# Replacements in a nanobody against a bacterial RNA-binding protein

The target is an RNA-binding protein from Pseudomonadota, or possibly one domain of it. The nanobody's site spans a helical surface, a strand and nearby loops, and is rich in acidic residues.

Target sequence: MSRLLLTNIDPGTSDEEIQAFLEKYGFPPFDNLEHEDGDGTHPAVLLTYGNLDPAVLGKLQQRIDHMYWKKRQLSASILHDRFA

Starting nanobody: QVQLQESGGGLVQPGGSLRLSCAASGYTSNNARDNWVRQAPGEGREWVSGINERSGNTYYADSVKGRFTIARDNVKNTLYLLMDSLKSDDTAVYYCARTVFDSRYHSAQTYWGQGTQVTVSS

This is the structural model for those sequences.
């Protein structure tokens, strides 16, 4: 099980748009998406991939990290399963 | 909640065609994204195609663009993948996946079918 944290997404972005963006850049469908709505102005999303090779996820994460999307610089970080 | 049942797989010769179906049952939403994903032996899952339920916009991986067509019948709640010009490297188990978006819980959940085998062999 691998988890990806996306941050600095435009606040008006829908979850459907997030999935479409990820698929455009080669991600398979996530198993689960949850919001991490800390400050409410820069929504963060946590994506769960239950059946994705961590090396493949790493390549995909590097592809989108620091990419400009909807005029904001996206941040993508991989979280480890042992992180309780 | 959502149950997905694929059908239409089988053995076909190179250059042949197949139509896959995915019937959804259980709680349905008008805010979902449907996808086809395939997995060849010894490989990871590969996204193939997607369709947005609300907009009807369709999306394809480069490897299938021009050969495969995704479609959805909203009355029957059924997702289709029309596969033409099949090649041996299209051999895989094909899964349908339905991602349901829930604004009440600020979340989305993907439901997976059990898969249908497509084998392209002479």
């Amino acid at each position: 099980m691998s988890r990806l944290l996306l941050t600095n997404i435009d606040p008006g972005t829908s979850d459907e748009e997030i999935q479409a963006f990820l698929e455009k850049y080669g991600f398979p469908p996530f198993d689960n998406l949850e919001h991490e709505d800390g400050d409410g102005t820069h929504p963060a999303v946590l994506l769960t991939y239950g059946n994705l090779d961590p090396a493949v996820l790493g390549k995909l994460q590097q592809r989108i990290d620091h990419m400009y999307w909807k005029k904001r610089q996206l941040s993508a970080s991989i979280l480890h399963d042992r992180f309780a | 909640q959502v149950q997905l049942q694929e059908s239409g797989g089988g053995l076909v010769q190179p250059g042949g065609s197949l139509r896959l179906s995915c019937a959804a049952s259980g709680y349905t939403s008008n805010n979902a994204r449907d996808n086809w994903v395939r997995q060849a032996p010894g490989e990871g899952r590969e996204w193939v195609s997607g369709i947005n339920e609300r907009s009807g916009n369709t999306y394809y991986a480069d490897s299938v663009k021009g050969r495969f067509t995704i479609a959805r019948d909203n009355v029957k709640n059924t997702l289709y993948l029309l596969m033409d010009s099949l090649k041996s490297d299209d051999t895989a188990v094909y899964y349908c996946a339905r991602t349901v978006f829930d604004s009440r819980y600020h979340s989305a959940q993907t439901y997976w079918g059990q898969g249908t085998q497509v084998t392209v062999s002479s």

Every structure and effect on binding described here is computed, not measured. Residues are numbered sequentially along each chain, not by an antibody scheme.

At the start, the binder's CDR1 loop meets the target helix around Q19 and E23. CDR3 reaches the same helix and follows the target strand from D31 to H35, while framework residues gather around target P29. Each mutant is built on the best design so far and compared with it.

## R33A + N52D + T110H

Weaker or stronger: the binder with R33A + N52D + T110H?

Prediction: Much weaker.

No reliable pose emerges. Alanine cannot keep binder R33's salt bridge to target E23, and D52 puts a negative charge near target E16. Histidine replaces binder T110, which hydrogen-bonds to the backbone of target F30 and D31. Any of these could contribute, and the starting design stays.

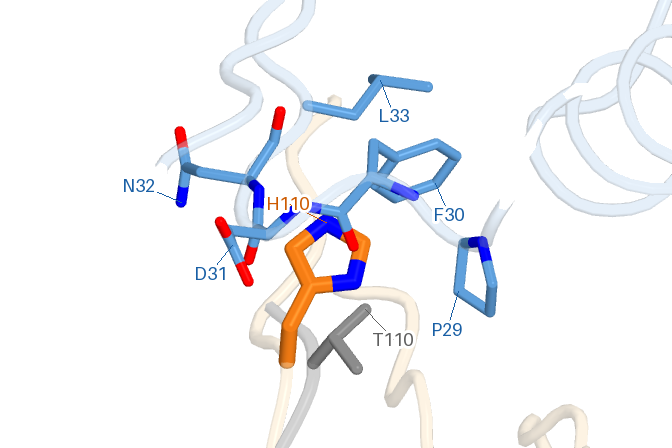
T110H, with the mutant laid onto the earlier pose: old side chain gray, new one orange, and target P29, F30, D31, N32 and L33 blue. Throughout, dashed lines are the polar contacts of just the one model drawn; the text follows the consensus of the predictions, so the two can differ.

## R33S + S107T + Q109K

Does R33S + S107T + Q109K weaken binding?

Prediction: No, it strengthens it.

Binder S33 trades the salt bridge with target E23 for a hydrogen bond to target Q19, and binder T107 rests against target E34. Binder K109 loses glutamine's hydrogen bonds to target D31 and N32, and binder A108 loses its bond to N32, though lysine's charge may suit this acidic strand. No single replacement can be credited, and all three carry forward.

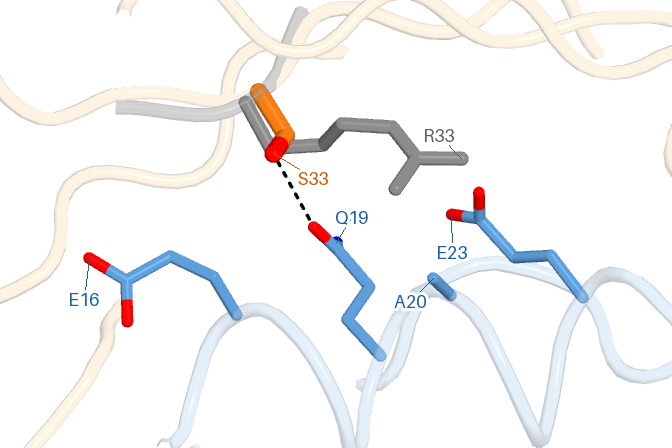
R33S beside target E16, Q19, A20 and E23.

## F101R + H106N + T107N

Is binding to the target enhanced by the F101R + H106N + T107N mutant?

Prediction: No, greatly diminished.

In CDR3, F101 lies across target D15, E16 and Q19, while H106 and T107 meet target H35 and E34. The mutant adopts a different pose, with R101 against target F83 and both asparagines only grazing the target. Losing packing on helix and strand together probably unseats the loop. The mutant is set aside.

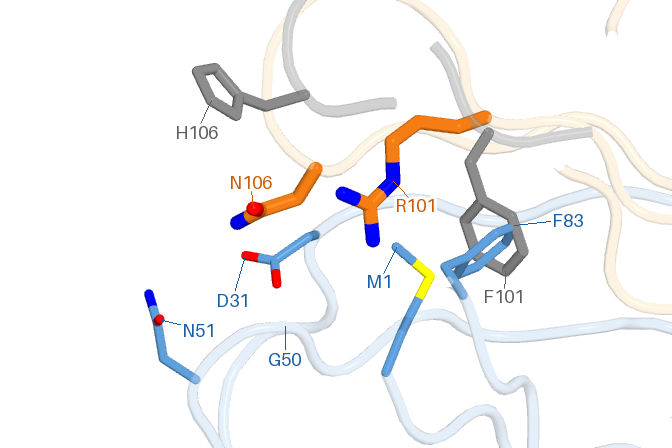
H106N and F101R, with the old binder laid onto the new pose, near target M1, D31, G50, N51 and F83.

## N52S + V100E

Judge the N52S + V100E mutant: does binding to the target drop?

Prediction: No, it climbs.

In CDR2, N52 only brushes target E16, whereas S52 hydrogen-bonds to it. Binder position 100 has no lasting target contact as either valine or glutamate. A hydroxyl well placed against a carboxylate is a plausible explanation, but the two replacements are not separated here. Both carry forward.

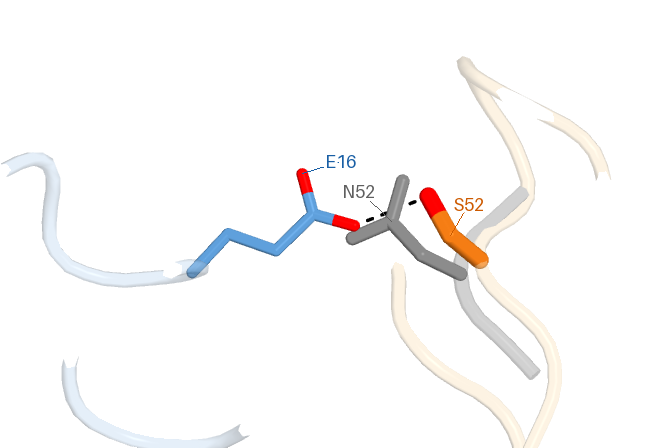
N52S beside target E16.

## D34M

How does binding shift, if at all, with the D34M mutant?

Prediction: It shifts upward.

Neither side chain at this CDR1 position steadily touches the target, so contacts do not explain the gain. The position usually points into a nanobody's core, where methionine may support the loop better than a charged aspartate. D34M joins the best design so far.

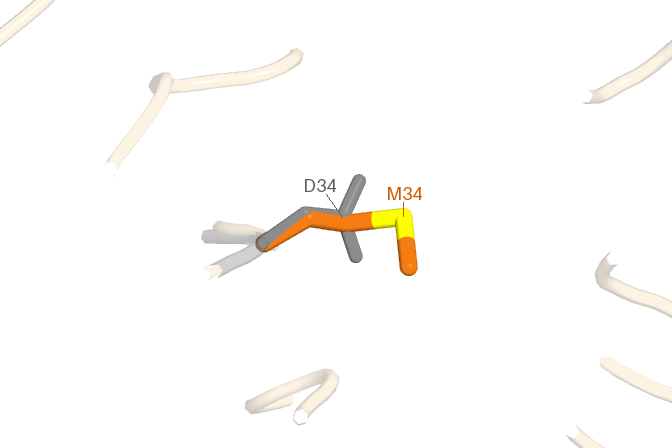
D34M, with no target residue close enough to draw.

## N35S + A97L

Does binding to the target get worse or better with N35S + A97L?

Prediction: Much worse, most likely.

Binder N35 hydrogen-bonds to target E23 and sits against target P29, but the shorter serine hardly reaches E23. At the base of CDR3, L97 gains contact with P29, while binder W112 loses it and binder R45 leaves target N51. Leucine may crowd an already fitted patch, compounding the lost bond. Neither replacement is kept.

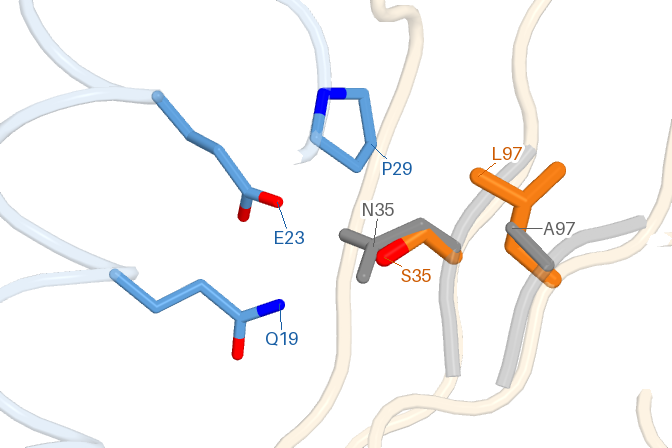
N35S and A97L near target Q19, E23 and P29.

## M34L

Weaker or stronger: the binder with M34L?

Prediction: Weaker.

Like methionine, leucine makes no sustained target contact here, so the interface offers no direct explanation. Both are hydrophobic, which suggests that shape also matters: flexible, unbranched methionine may fit better beneath CDR1. M34 stays.

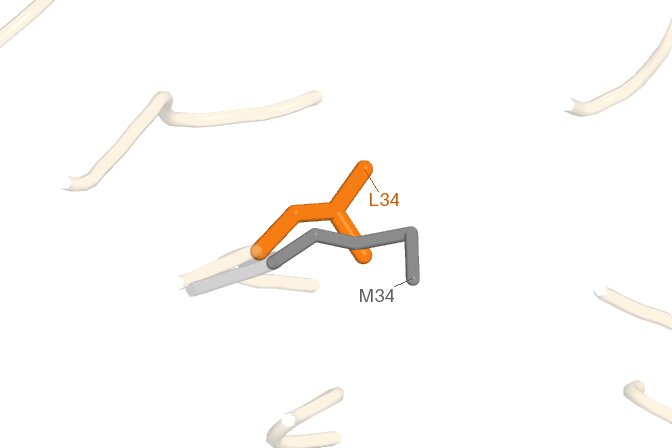
M34L, with no target residue near enough to show.

## S33Y + F101N

Does S33Y + F101N weaken binding?

Prediction: Yes, severely.

Both positions face the target helix, where binder S33 hydrogen-bonds to Q19 and binder F101 covers D15, E16 and Q19. The mutant cannot be placed with confidence. Tyrosine's rigid ring may crowd the helix, and asparagine offers much less packing surface than phenylalanine. Both replacements are dropped.

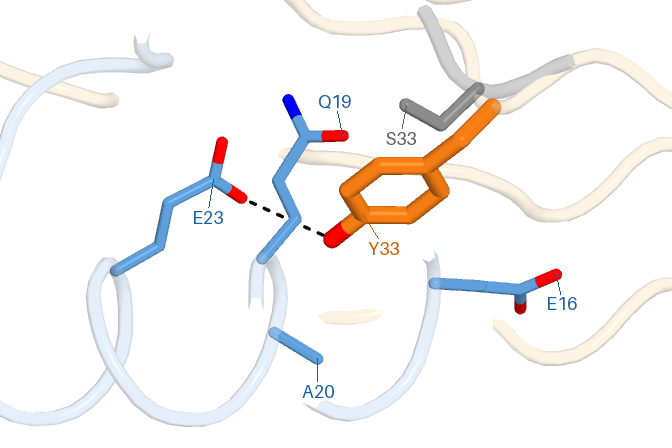
S33Y with target E16, Q19, A20 and E23.

## S33Y + S52W + E53L

Is binding to the target enhanced by S33Y + S52W + E53L?

Prediction: No, sharply diminished.

Large aromatics replace the two binder serines that hydrogen-bond to target Q19 and E16, and leucine replaces binder E53, which only skims E16. Excess bulk against the helix is a reasonable guess, but there is no dependable pose to check it against. The best design so far is unchanged.

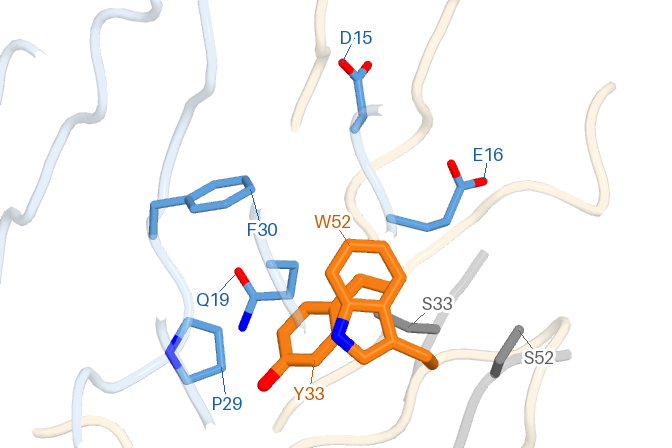
S52W and S33Y with target D15, E16, Q19, P29 and F30.

## F101V + H106L + T110S

Judge the F101V + H106L + T110S mutant: does binding drop?

Prediction: Yes, it drops steeply.

Valine shrinks the side chain that CDR3 lays on the target helix. Binder H106 and T110 pair backbone to backbone with target H35 and D31 and also pack against them. Leucine and serine could in principle keep those backbone bonds, so lost side-chain fit may be responsible, though no trustworthy pose is found. None of the three is kept.

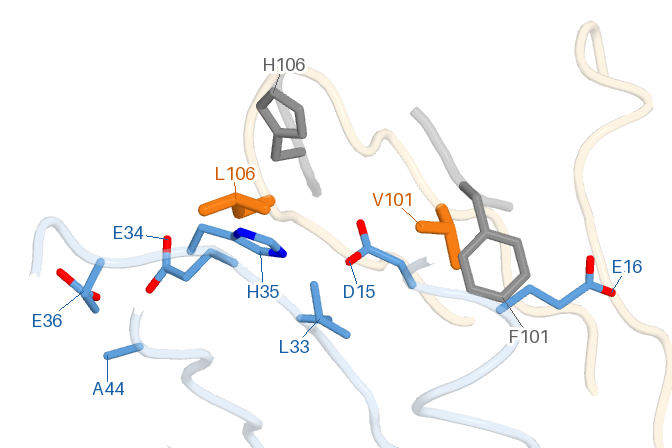
F101V and H106L, with the mutant laid onto the earlier pose, near target D15, E16, L33, E34, H35, E36 and A44.

## S33Y + T99I + T107V

Can you tell how binding shifts, if at all, with S33Y + T99I + T107V?

Prediction: It shifts far downward.

Binder S33 and T99 both hydrogen-bond to target Q19, and binder T107 leans on target E34. Isoleucine and valine lack threonine's hydroxyl, while tyrosine holds its own much farther out than serine does. Q19 may therefore lose both partners, but the mutant's pose is too uncertain to tell. It is set aside.

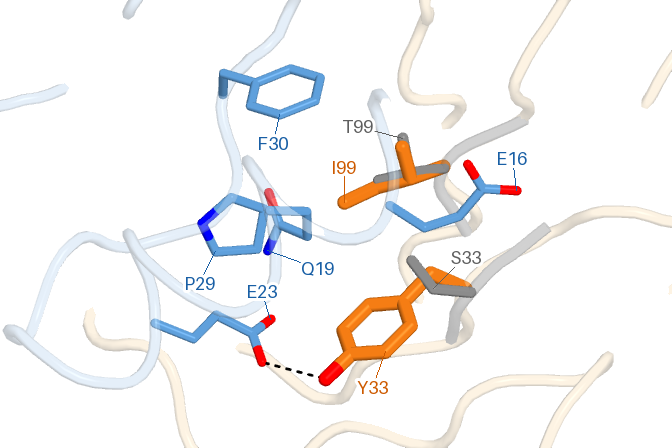
T99I and S33Y with target E16, Q19, E23, P29 and F30.

## S52T

Does binding to the target get worse or better with S52T?

Prediction: Worse, most likely.

Threonine retains a hydroxyl, yet the hydrogen bond to target E16 disappears and no stable contact takes its place. The added methyl group may turn the hydroxyl away or hinder its approach. This lone replacement supports a role for serine itself, and S52 stays.

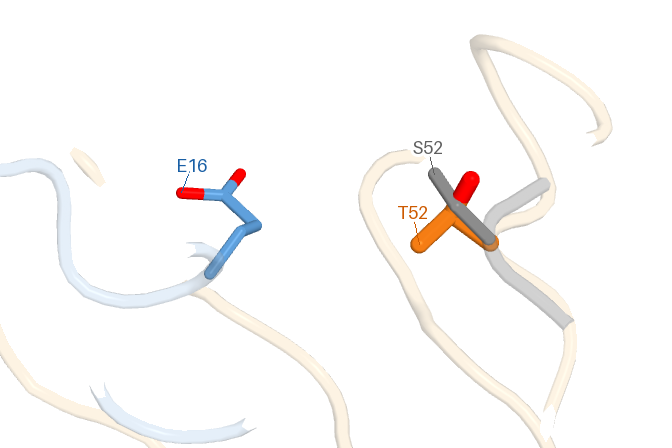
S52T beside target E16.

## S33I

Weaker or stronger: the binder with S33I?

Prediction: Weaker.

Isoleucine presses against target E16 and Q19 but cannot make serine's hydrogen bond to Q19. A hydrogen bond from binder W47 to target E23, present in the best design so far, also goes. Hydrophobic contact seems a poor exchange on this polar helix, so S33 remains.

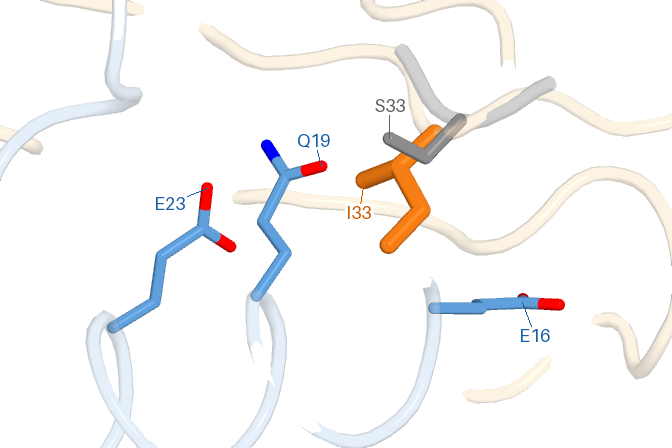
S33I beside target E16, Q19 and E23.

## A108P

Does A108P weaken binding?

Prediction: Yes, by a wide margin.

Proline keeps alanine's contact with target F30 and its backbone hydrogen bond to target L33, and adds packing against target D15 and L33. However, binder H106 no longer packs against target H35. The ring may constrain CDR3 along the strand, though the contacts alone hardly explain so large a loss. A108 stays.

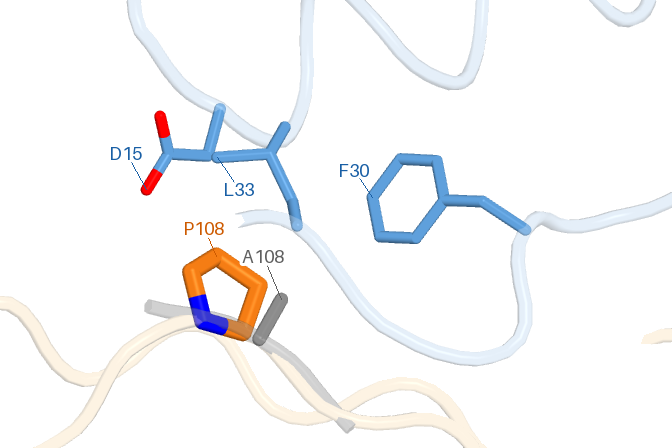
A108P among target D15, F30 and L33.

## R54K

Is binding to the target enhanced by the R54K mutant?

Prediction: No, essentially unaltered.

In CDR2, R54 forms a salt bridge with target E16, whereas lysine finds no regular partner. Perhaps the bridge contributes little, or a nearby positive charge is enough. With no clear gain, R54 is retained.

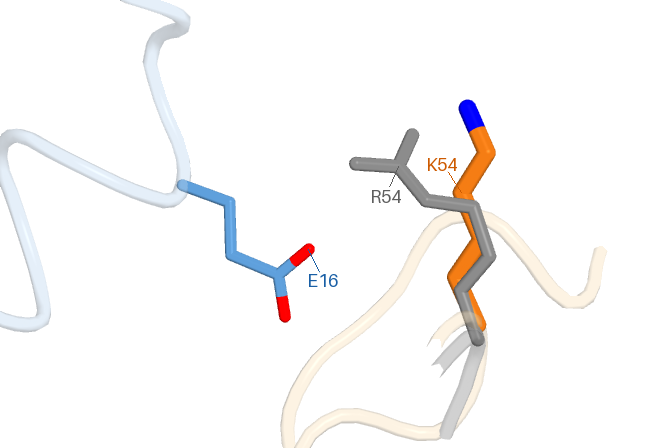
R54K beside target E16.

## S52N + K109Q

Judge the S52N + K109Q mutant: does binding to the target drop?

Prediction: Yes, it drops.

Both replacements restore starting residues. Binder N52 gives up the hydrogen bond to target E16. Binder Q109, like lysine, only grazes target D31 and N32, although binder A108 regains its backbone bond to N32. The lost E16 bond echoes S52T, but removing lysine's charge may also matter. Neither reversal is kept.

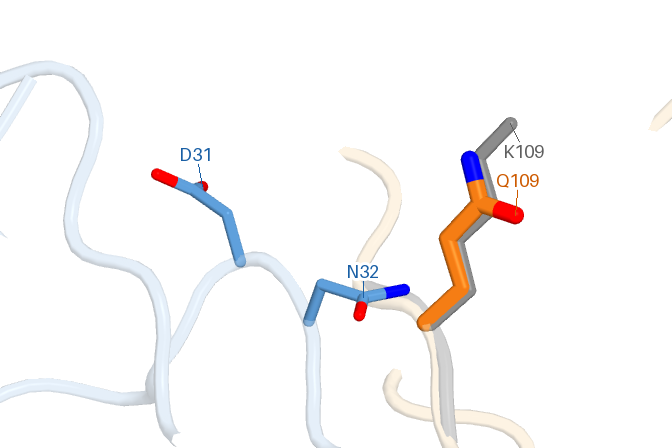
K109Q beside target D31 and N32.

## R33S + D34M + N52S + V100E + S107T + Q109K

The best design overall carries these six replacements and is predicted to bind far better than the starting nanobody. Confidence in its modelled interface is moderate.

Final nanobody: QVQLQESGGGLVQPGGSLRLSCAASGYTSNNASMNWVRQAPGEGREWVSGISERSGNTYYADSVKGRFTIARDNVKNTLYLLMDSLKSDDTAVYYCARTEFDSRYHTAKTYWGQGTQVTVSS

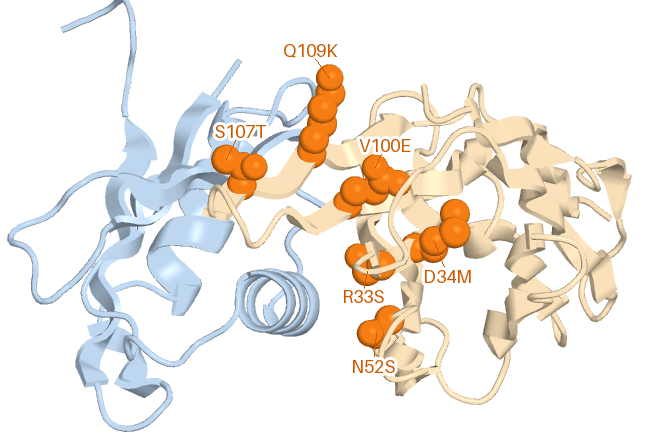
The whole final complex, with the target pale blue, the binder pale orange and the side chains that differ from the start as orange spheres.

## What this target wants from a binder

Against the target helix, the predictions favor compact hydrogen-bonding side chains: binder S33 and T99 for target Q19, binder S52 for target E16, and binder N35 for target E23. Binder F101 adds a broad aromatic surface. The evidence is most direct for the serines, since N35, T99 and F101 are replaced only in combinations.

Along the target strand, the favored design pairs the backbones of binder H106, A108 and T110 with target H35, L33 and D31, and rests binder T107 against target E34. Framework V37, R45, W47 and W112 complete the interface but are never varied. Behind the interface, methionine is favored over aspartate or leucine at binder position 34, while position 54 accepts arginine or lysine.

The predictions discourage isoleucine at binder position 33, threonine at 52 and proline at 108. They also discourage combinations that put aromatics at 33 or 52, remove F101, or shorten N35 while enlarging A97. On this site, well-placed polar contacts appear to count for more than added bulk.